User: An arginine on one strand of my target, inorganic diphosphatase, lies against a 64-residue minibinder, offering both its backbone and its charge.

The target sequence is: MATHATHITQGQQFFTNLDQIYADSSLVVDRAKDTKHPRIPQAVYPVDYGYLEGTTGGDGQPVDVFRGSAKNAGVVGVFLTADREKHDVEVKVLLDCTDEEIDQVRHLLKEVLKIGGLLVRRDHSLL

The starting binder is: KKTMTISQDGDMLTIVLTDEQGRRTIIEADLSDPEMRELNRNMALSIARAMIGDLDDTEIIVLQ

Computed backbone of the complex, before any changes:
Amino acid sequence: MATHATHITQGQQFFTNLDQIYADSSLVVDRAKDTKHPRIPQAVYPVDYGYLEGTTGGDGQPVDVFRGSAKNAGVVGVFLTADREKHDVEVKVLLDCTDEEIDQVRHLLKEVLKIGGLLVRRDHSLL
Amino acid sequence: KKTMTISQDGDMLTIVLTDEQGRRTIIEADLSDPEMRELNRNMALSIARAMIGDLDDTEIIVLQ
């Protein structure tokens, strides 16, 4: 029942499916906000970081998640990262993130971890 | 009719994909790092193309 290609974009279908994946999985936070990255000590997590247990990402491991403080905002977007040194492409879900928290994650990925990322976010309430 | 609007403000490239109901998916690429600029631009365009779907019903709008 999910496909009406003439009425929605593939991007909107992607987020609809991701909402269902999140609803059907369990978030495990393994790096709390304000803790240091395990390999790069100057890198401090601006929000909780973890994964969706029961999912499979691009490397065979569960899908990574940044979880912010905007309670009940849900999946607001993703970062798409391509790390040439690791030969790794990942989707990192942005869960419950404010716009400021998204900017903080972008800074972590770009300026501290030097892997950058492409932000794809969904249209949320047009307040 | 779907639209793809491409704009840049400073070093931020933004591509907005709008469906026939006006729902939007927003792709943002930071072009400030000259070593990553072309990679980030190309990824954003490729993802936008994949996420909009069929271009036959898509108006592409490039803003200055």

How do they meet?

Model: That is the target's Arg121. The binder's third strand pairs with target Leu119, Arg121 and Asp123 through backbone hydrogen bonds, while its first helix lies over target Leu118 and reaches Gly11. Every structure and binding verdict here is computed, and none is measured.

User: What does M43Q do? The binder's Met43, in the helix, rests on target Leu118.

Model: The candidate is expected to be a weaker binder. Gln43 only grazes Leu118, and a polar amide probably suits that greasy surface less well. New contacts elsewhere, with target His7 and Thr9, do not compensate.

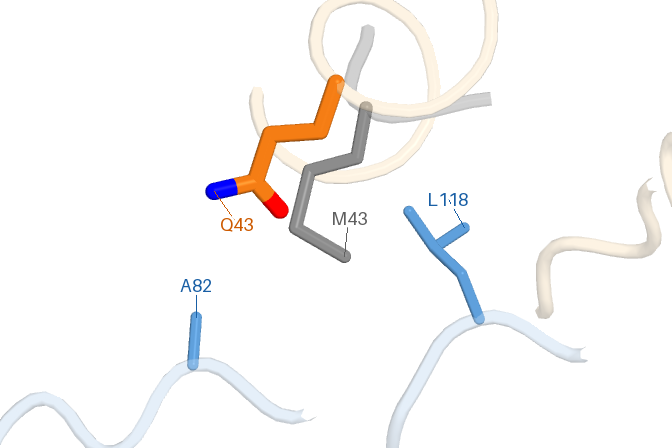
M43Q near target Ala82 and Leu118, with the old side chain gray, the new one orange and target residues blue. Throughout, dashed lines are the polar contacts of just the one model drawn; the description keeps to bonds found in a majority of the models.

User: What about Q21N/R23N? Loop residue Gln21 brushes target Ile8, and strand residue Arg23 leans on target Gln12.

Model: Predicted binding is about unchanged, so the starting design remains the running best. Asn21 still brushes Ile8, Asn23 hardly reaches Gln12, and binder Glu20 gains a hydrogen bond to target His7.

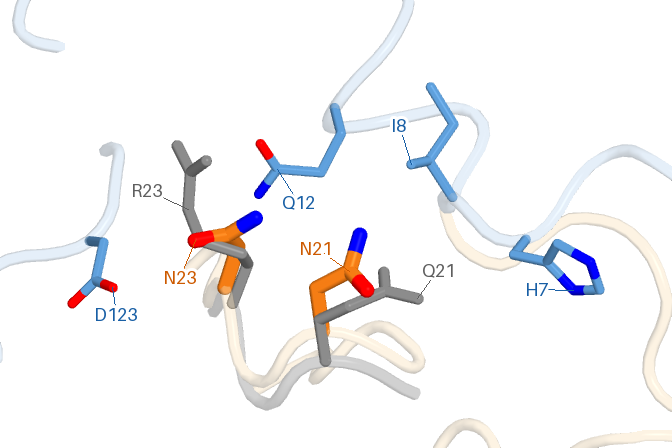
R23N and Q21N with target His7, Ile8, Gln12 and Asp123.

User: And I27Y? Ile27, on the pairing strand, sits against target Leu118 and Val120.

Model: That is a large predicted loss. The candidate has no reliable placement on the target. Tyrosine may be too bulky to fit where the strands meet.

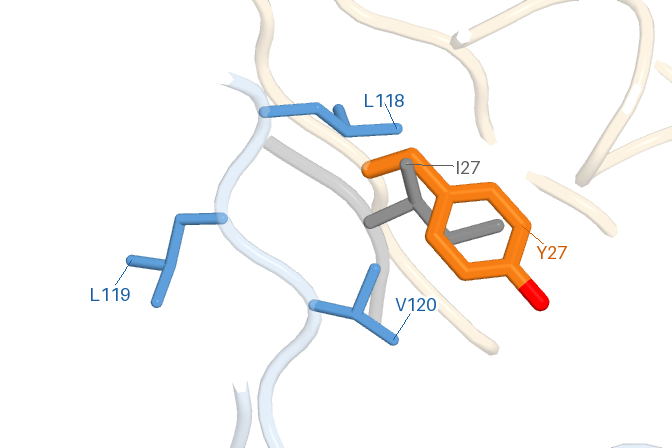
I27Y beside target Leu118, Leu119 and Val120.

User: R24E/I26V changes the same strand. Arg24 has a salt bridge and backbone bond with target Asp123, while Ile26 pairs with and lies against target Arg121.

Model: A weaker binder is expected, and its position is uncertain. Glu24 would face another negative charge, and valine offers Arg121 less surface. Either mutation could be responsible.

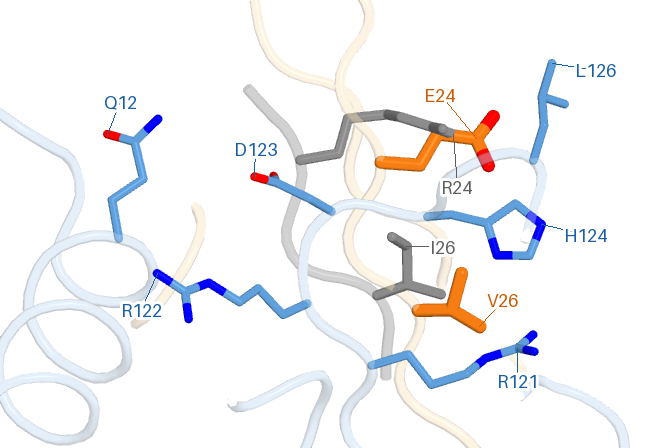
R24E and I26V near target Arg121, Arg122 and Asp123.

User: How does E20L/M51H fare? Loop residue Glu20 has no consistent contact. Helix residue Met51 makes backbone bonds to target Gln10 and Gly11 and nestles against Gly11, Phe14 and Val120.

Model: The pair brings a predicted loss. Leu20 finds no steady partner. His51 keeps Gly11 and picks up target Thr9 and Phe15, but loses Gln10, Phe14 and Val120. Flexible methionine may fill this hydrophobic spot better, though its effect is not isolated.

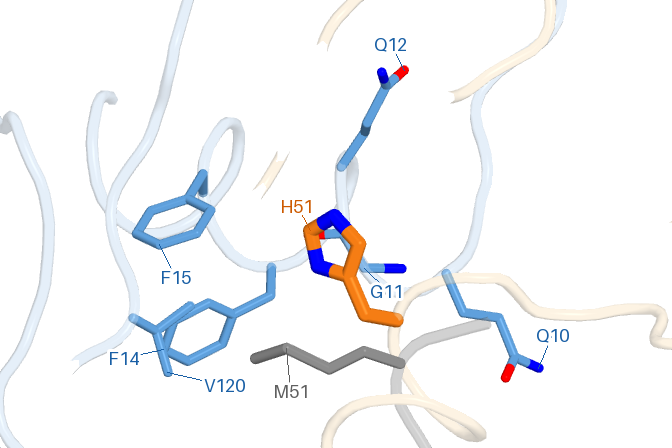
M51H with target Gly11, Phe14, Phe15 and Val120.

User: What happens with I52V? The binder's Ile52, in the helix, just grazes target Thr9.

Model: Neither gain nor loss is predicted. Valine gives up that faint contact, which apparently matters little.

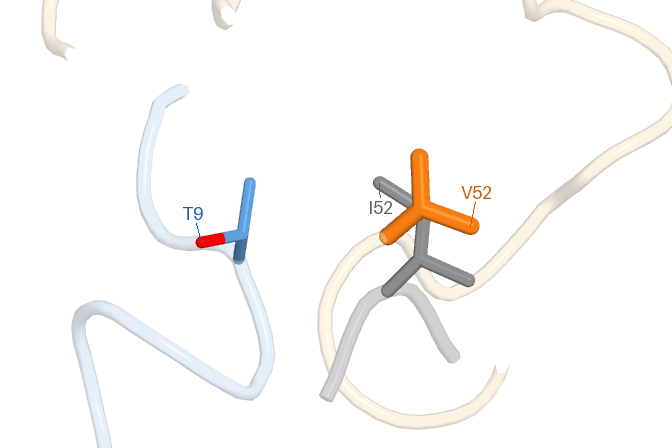
I52V near target Thr9.

User: Consider D19Q/T25R/S32D. Asp19, on the second strand, touches target Ile8 and hydrogen-bonds to Gln12. Thr25, on the third, skims target Gln12, Phe15, Val120 and Arg121. Loop residue Ser32 hydrogen-bonds to target Lys110.

Model: This candidate is expected to be a much weaker binder, with no dependable pose. Arg25 might bring unwelcome bulk and charge to a partly hydrophobic patch, but the other mutations also alter hydrogen-bonding residues.

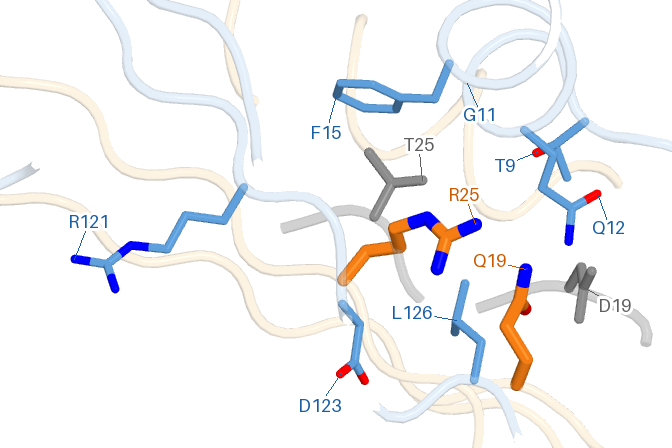
T25R and D19Q near target Gln12, Phe15 and Arg121.

User: And E20D/D30T/M51R? Besides Glu20, which has no steady contact, and Met51, against target Gly11, Phe14 and Val120, this changes strand residue Asp30, which forms a salt bridge with target Lys110.

Model: It comes out as a predicted loss, and the binder's placement is unclear. Thr30 cannot make a salt bridge, and Arg51 would put charge in a greasy spot. Both are plausible causes.

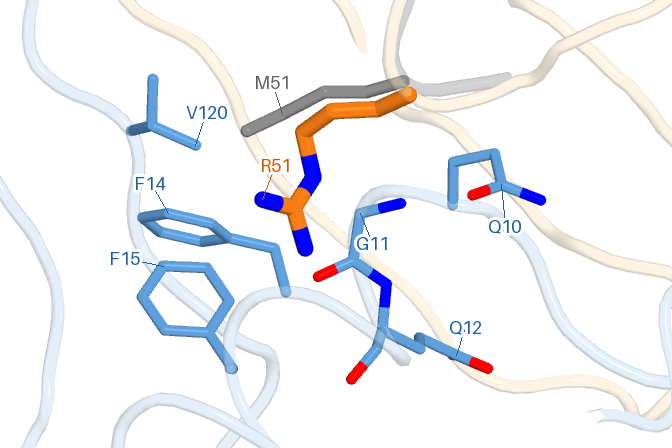
M51R, laid onto the earlier design's pose, near target Gly11, Phe14 and Val120.

User: What of I27R/A50M? Ile27 contacts target Leu118 and Val120, and Ala50, in the helix, hardly touches target Gln10.

Model: The predicted loss is large, with no trustworthy pose. Met50 may contribute, but together with the tyrosine result, this suggests that position 27 needs a compact hydrophobic side chain.

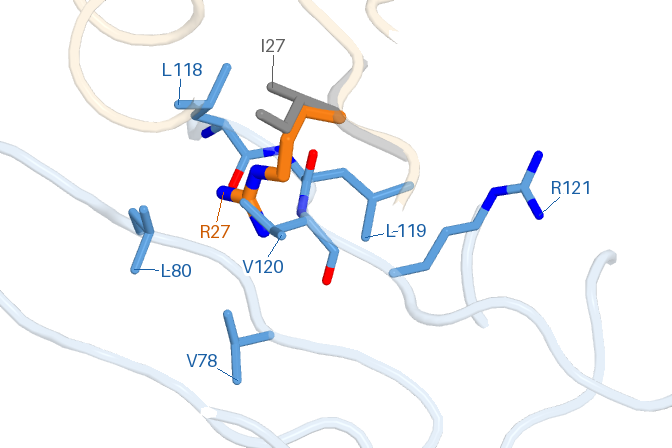
I27R, laid onto the earlier design's pose, near target Leu80, Leu118 and Val120.

User: How about I47M? Helix residue Ile47 lies on target Leu80 and Leu118.

Model: Expected binding stays about level, and the mutation is not kept. Met47 holds Leu118 but lets go of Leu80, suggesting that the Leu80 contact is dispensable.

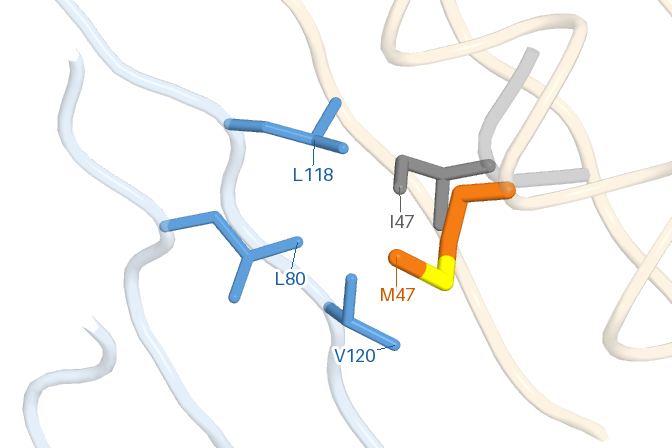
I47M with target Leu80, Leu118 and Val120.

User: What does D19N/M43I/A44V give? Asp19 meets target Ile8 and Gln12. In the helix, Met43 rests on target Leu118 and Ala44 brushes it.

Model: A much weaker binder is expected, with no settled position. Isoleucine and valine branch close to the backbone and may crowd the helix against Leu118, while Asn19 removes a charge. Their effects cannot be separated.

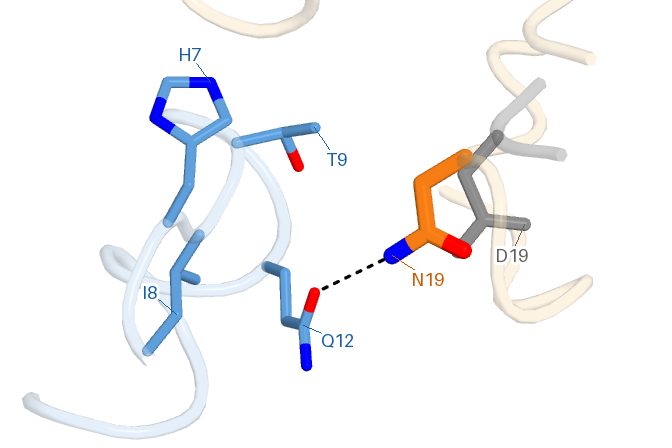
D19N near target His7, Ile8, Thr9 and Gln12.

User: And E20Q, at the loop glutamate that lacks a steady partner?

Model: The prediction is essentially unchanged. Gln20 only grazes target His7, so the charge here seems unimportant.

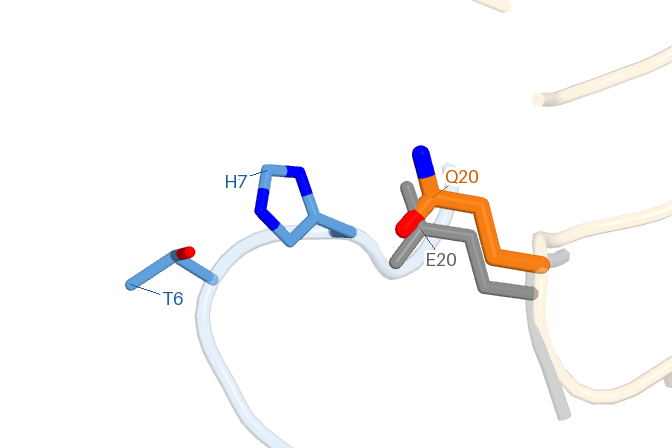
E20Q near target Thr6 and His7.

User: What about M12R? The binder's Met12, on its second strand, lightly touches target Arg106.

Model: This is a predicted loss. The new arginine sits close to Arg106, and their positive charges probably repel.

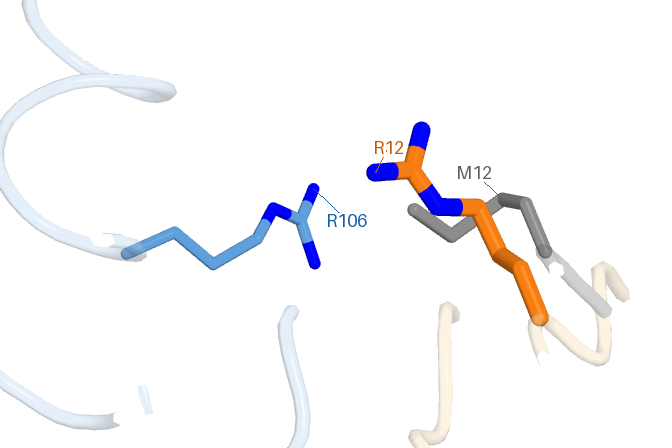
M12R beside target Arg106.

User: How does E28K do? Strand residue Glu28 forms salt bridges with target Arg106 and Arg121, and both pairs with and rests on Leu119.

Model: It is expected to be a far weaker binder, and no reliable pose emerges. Lysine would replace attraction to the arginines with repulsion, the likely cause. The running best is still the starting design.

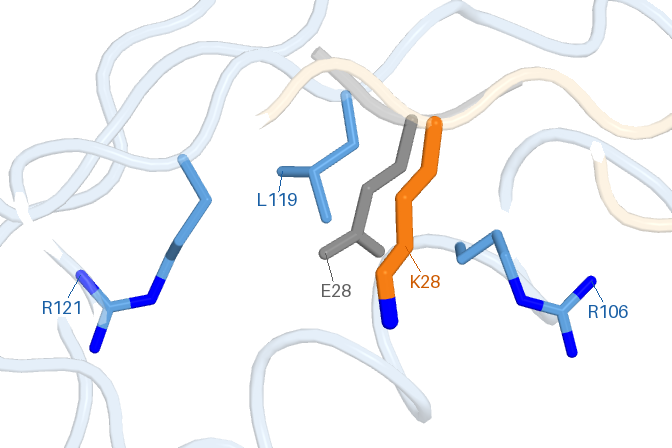
E28K with target Arg106, Leu119 and Arg121.

User: What about N40Y? Asn40, in the helix, only brushes target Leu118.

Model: The candidate is expected to be a stronger binder and becomes the running best. Tyr40 lies across target Gly116, Gly117 and Leu118, and binder Asp19 also gains contact with target Thr9. Glycines leave their backbone exposed, which probably gives the flat ring a good resting place.

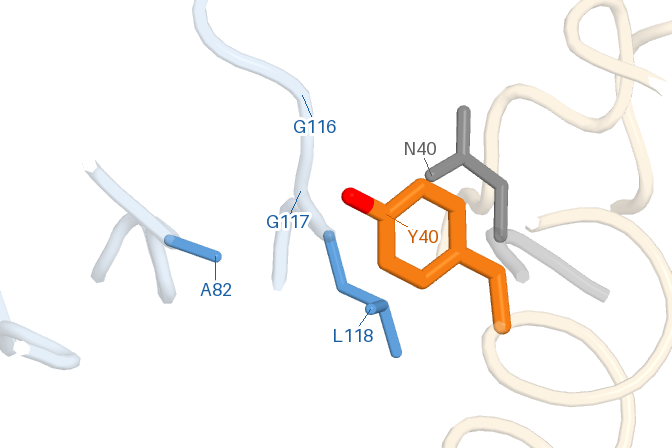
N40Y with target Ala82, Gly116, Gly117 and Leu118.

User: On that design, what does R24F/A29Y/A50G do? Arg24 pairs and forms a salt bridge with target Asp123, strand residue Ala29 now contacts target Leu118, and Ala50 skims target Gln10.

Model: The result is a large predicted loss with an uncertain pose, so these mutations are dropped. Phe24 cannot form the salt bridge, Tyr29 may crowd Leu118, and Gly50 could loosen the helix.

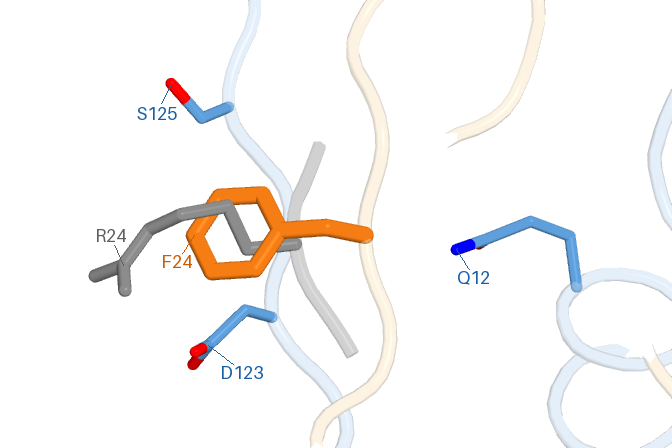
R24F near target Gln12, Asp123 and Ser125.

User: And T25L/E28Q/I47A? Thr25 skims target Phe15, Val120 and Arg121. Glu28 bridges target Arg106 and Arg121 and pairs with Leu119. Ile47 now only grazes target Leu80 and Leu118.

Model: Together they give a predicted gain, and all join Tyr40 in the running best. Leu25 settles against target Gly11, Gln12, Phe15 and Arg122. Gln28 loses the salt bridges but hydrogen-bonds to Arg106 and keeps the Leu119 backbone bond. Ala47 has no steady contact. Elsewhere, binder Asp19, Tyr40 and Met51 lose touch with target Thr9, Leu118 and Phe14, respectively. Leucine's added packing may outweigh these losses, though no candidate tests it alone.

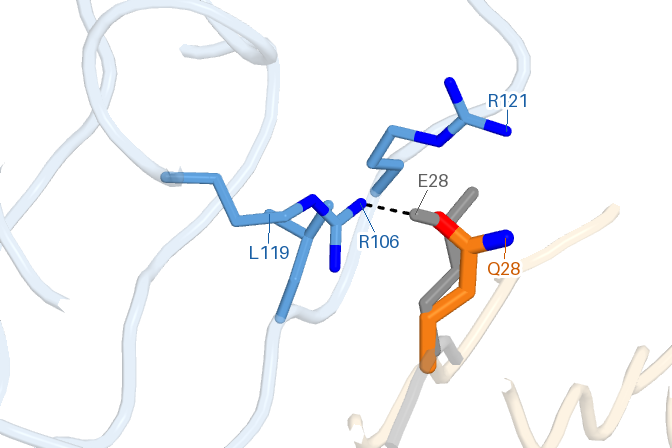
E28Q with target Arg106, Leu119 and Arg121.

User: What about Q28E/A47T from there? Gln28 hydrogen-bonds to target Arg106 and Leu119, and Ala47 has no regular partner.

Model: A stronger binder is expected, making this the running best. Glu28 restores the salt bridges to target Arg106 and Arg121 and rests on Leu119 again, keeping its backbone bond. Thr47 reaches target Leu118. Charge pairing and extra packing could both contribute.

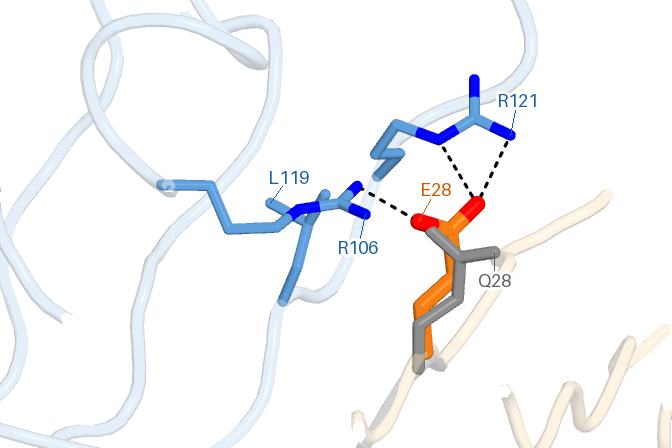
Q28E with target Arg106, Leu119 and Arg121.

User: Which design is best overall, and what does this target want?

Model: That last candidate, which differs from the start by T25L/N40Y/I47T. It is expected to be a much stronger binder than the starting design, and its modelled interface is confident.

Its sequence is: KKTMTISQDGDMLTIVLTDEQGRRLIIEADLSDPEMRELYRNMALSTARAMIGDLDDTEIIVLQ

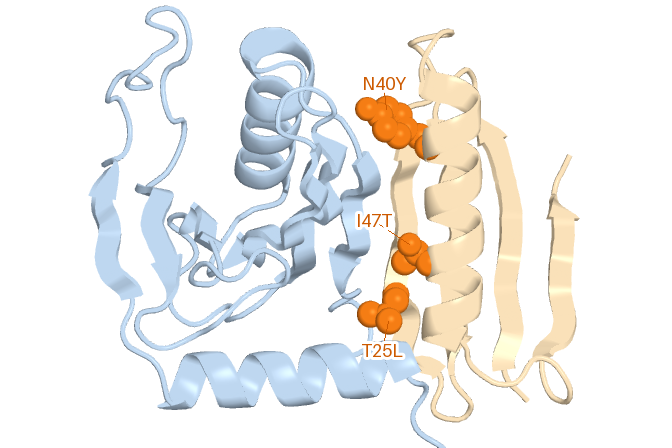
The whole final complex, with the target pale blue, the binder pale orange and side chains that differ from the start as orange spheres.

The predictions favor a binder strand whose positions 24, 26 and 28 pair with the backbone of target Asp123, Arg121 and Leu119. Along it, they favor leucine at 25 against target Phe15, compact isoleucine at 27 against Val120, and glutamate at 28 between Arg106 and Arg121, although glutamine there is tolerated alongside other mutations. Arg24, Ile26 and Asp30 seem worth retaining, but each is changed only in combination.

On the binder's helix, they favor tyrosine at 40 over target Gly116 and Gly117, methionine at 43 on Ala82 and Leu118, and methionine at 51 against Gly11 and Val120. Position 47 is more forgiving, with threonine touching Leu118 in the best design, and positions 20, 21, 23 and 52 accept the conservative or polar swaps seen in the unchanged candidates.

The predictions argue against positive charge near target Arg106 at binder positions 12 and 28, bulky or charged side chains at 27, and a polar amide in place of Met43.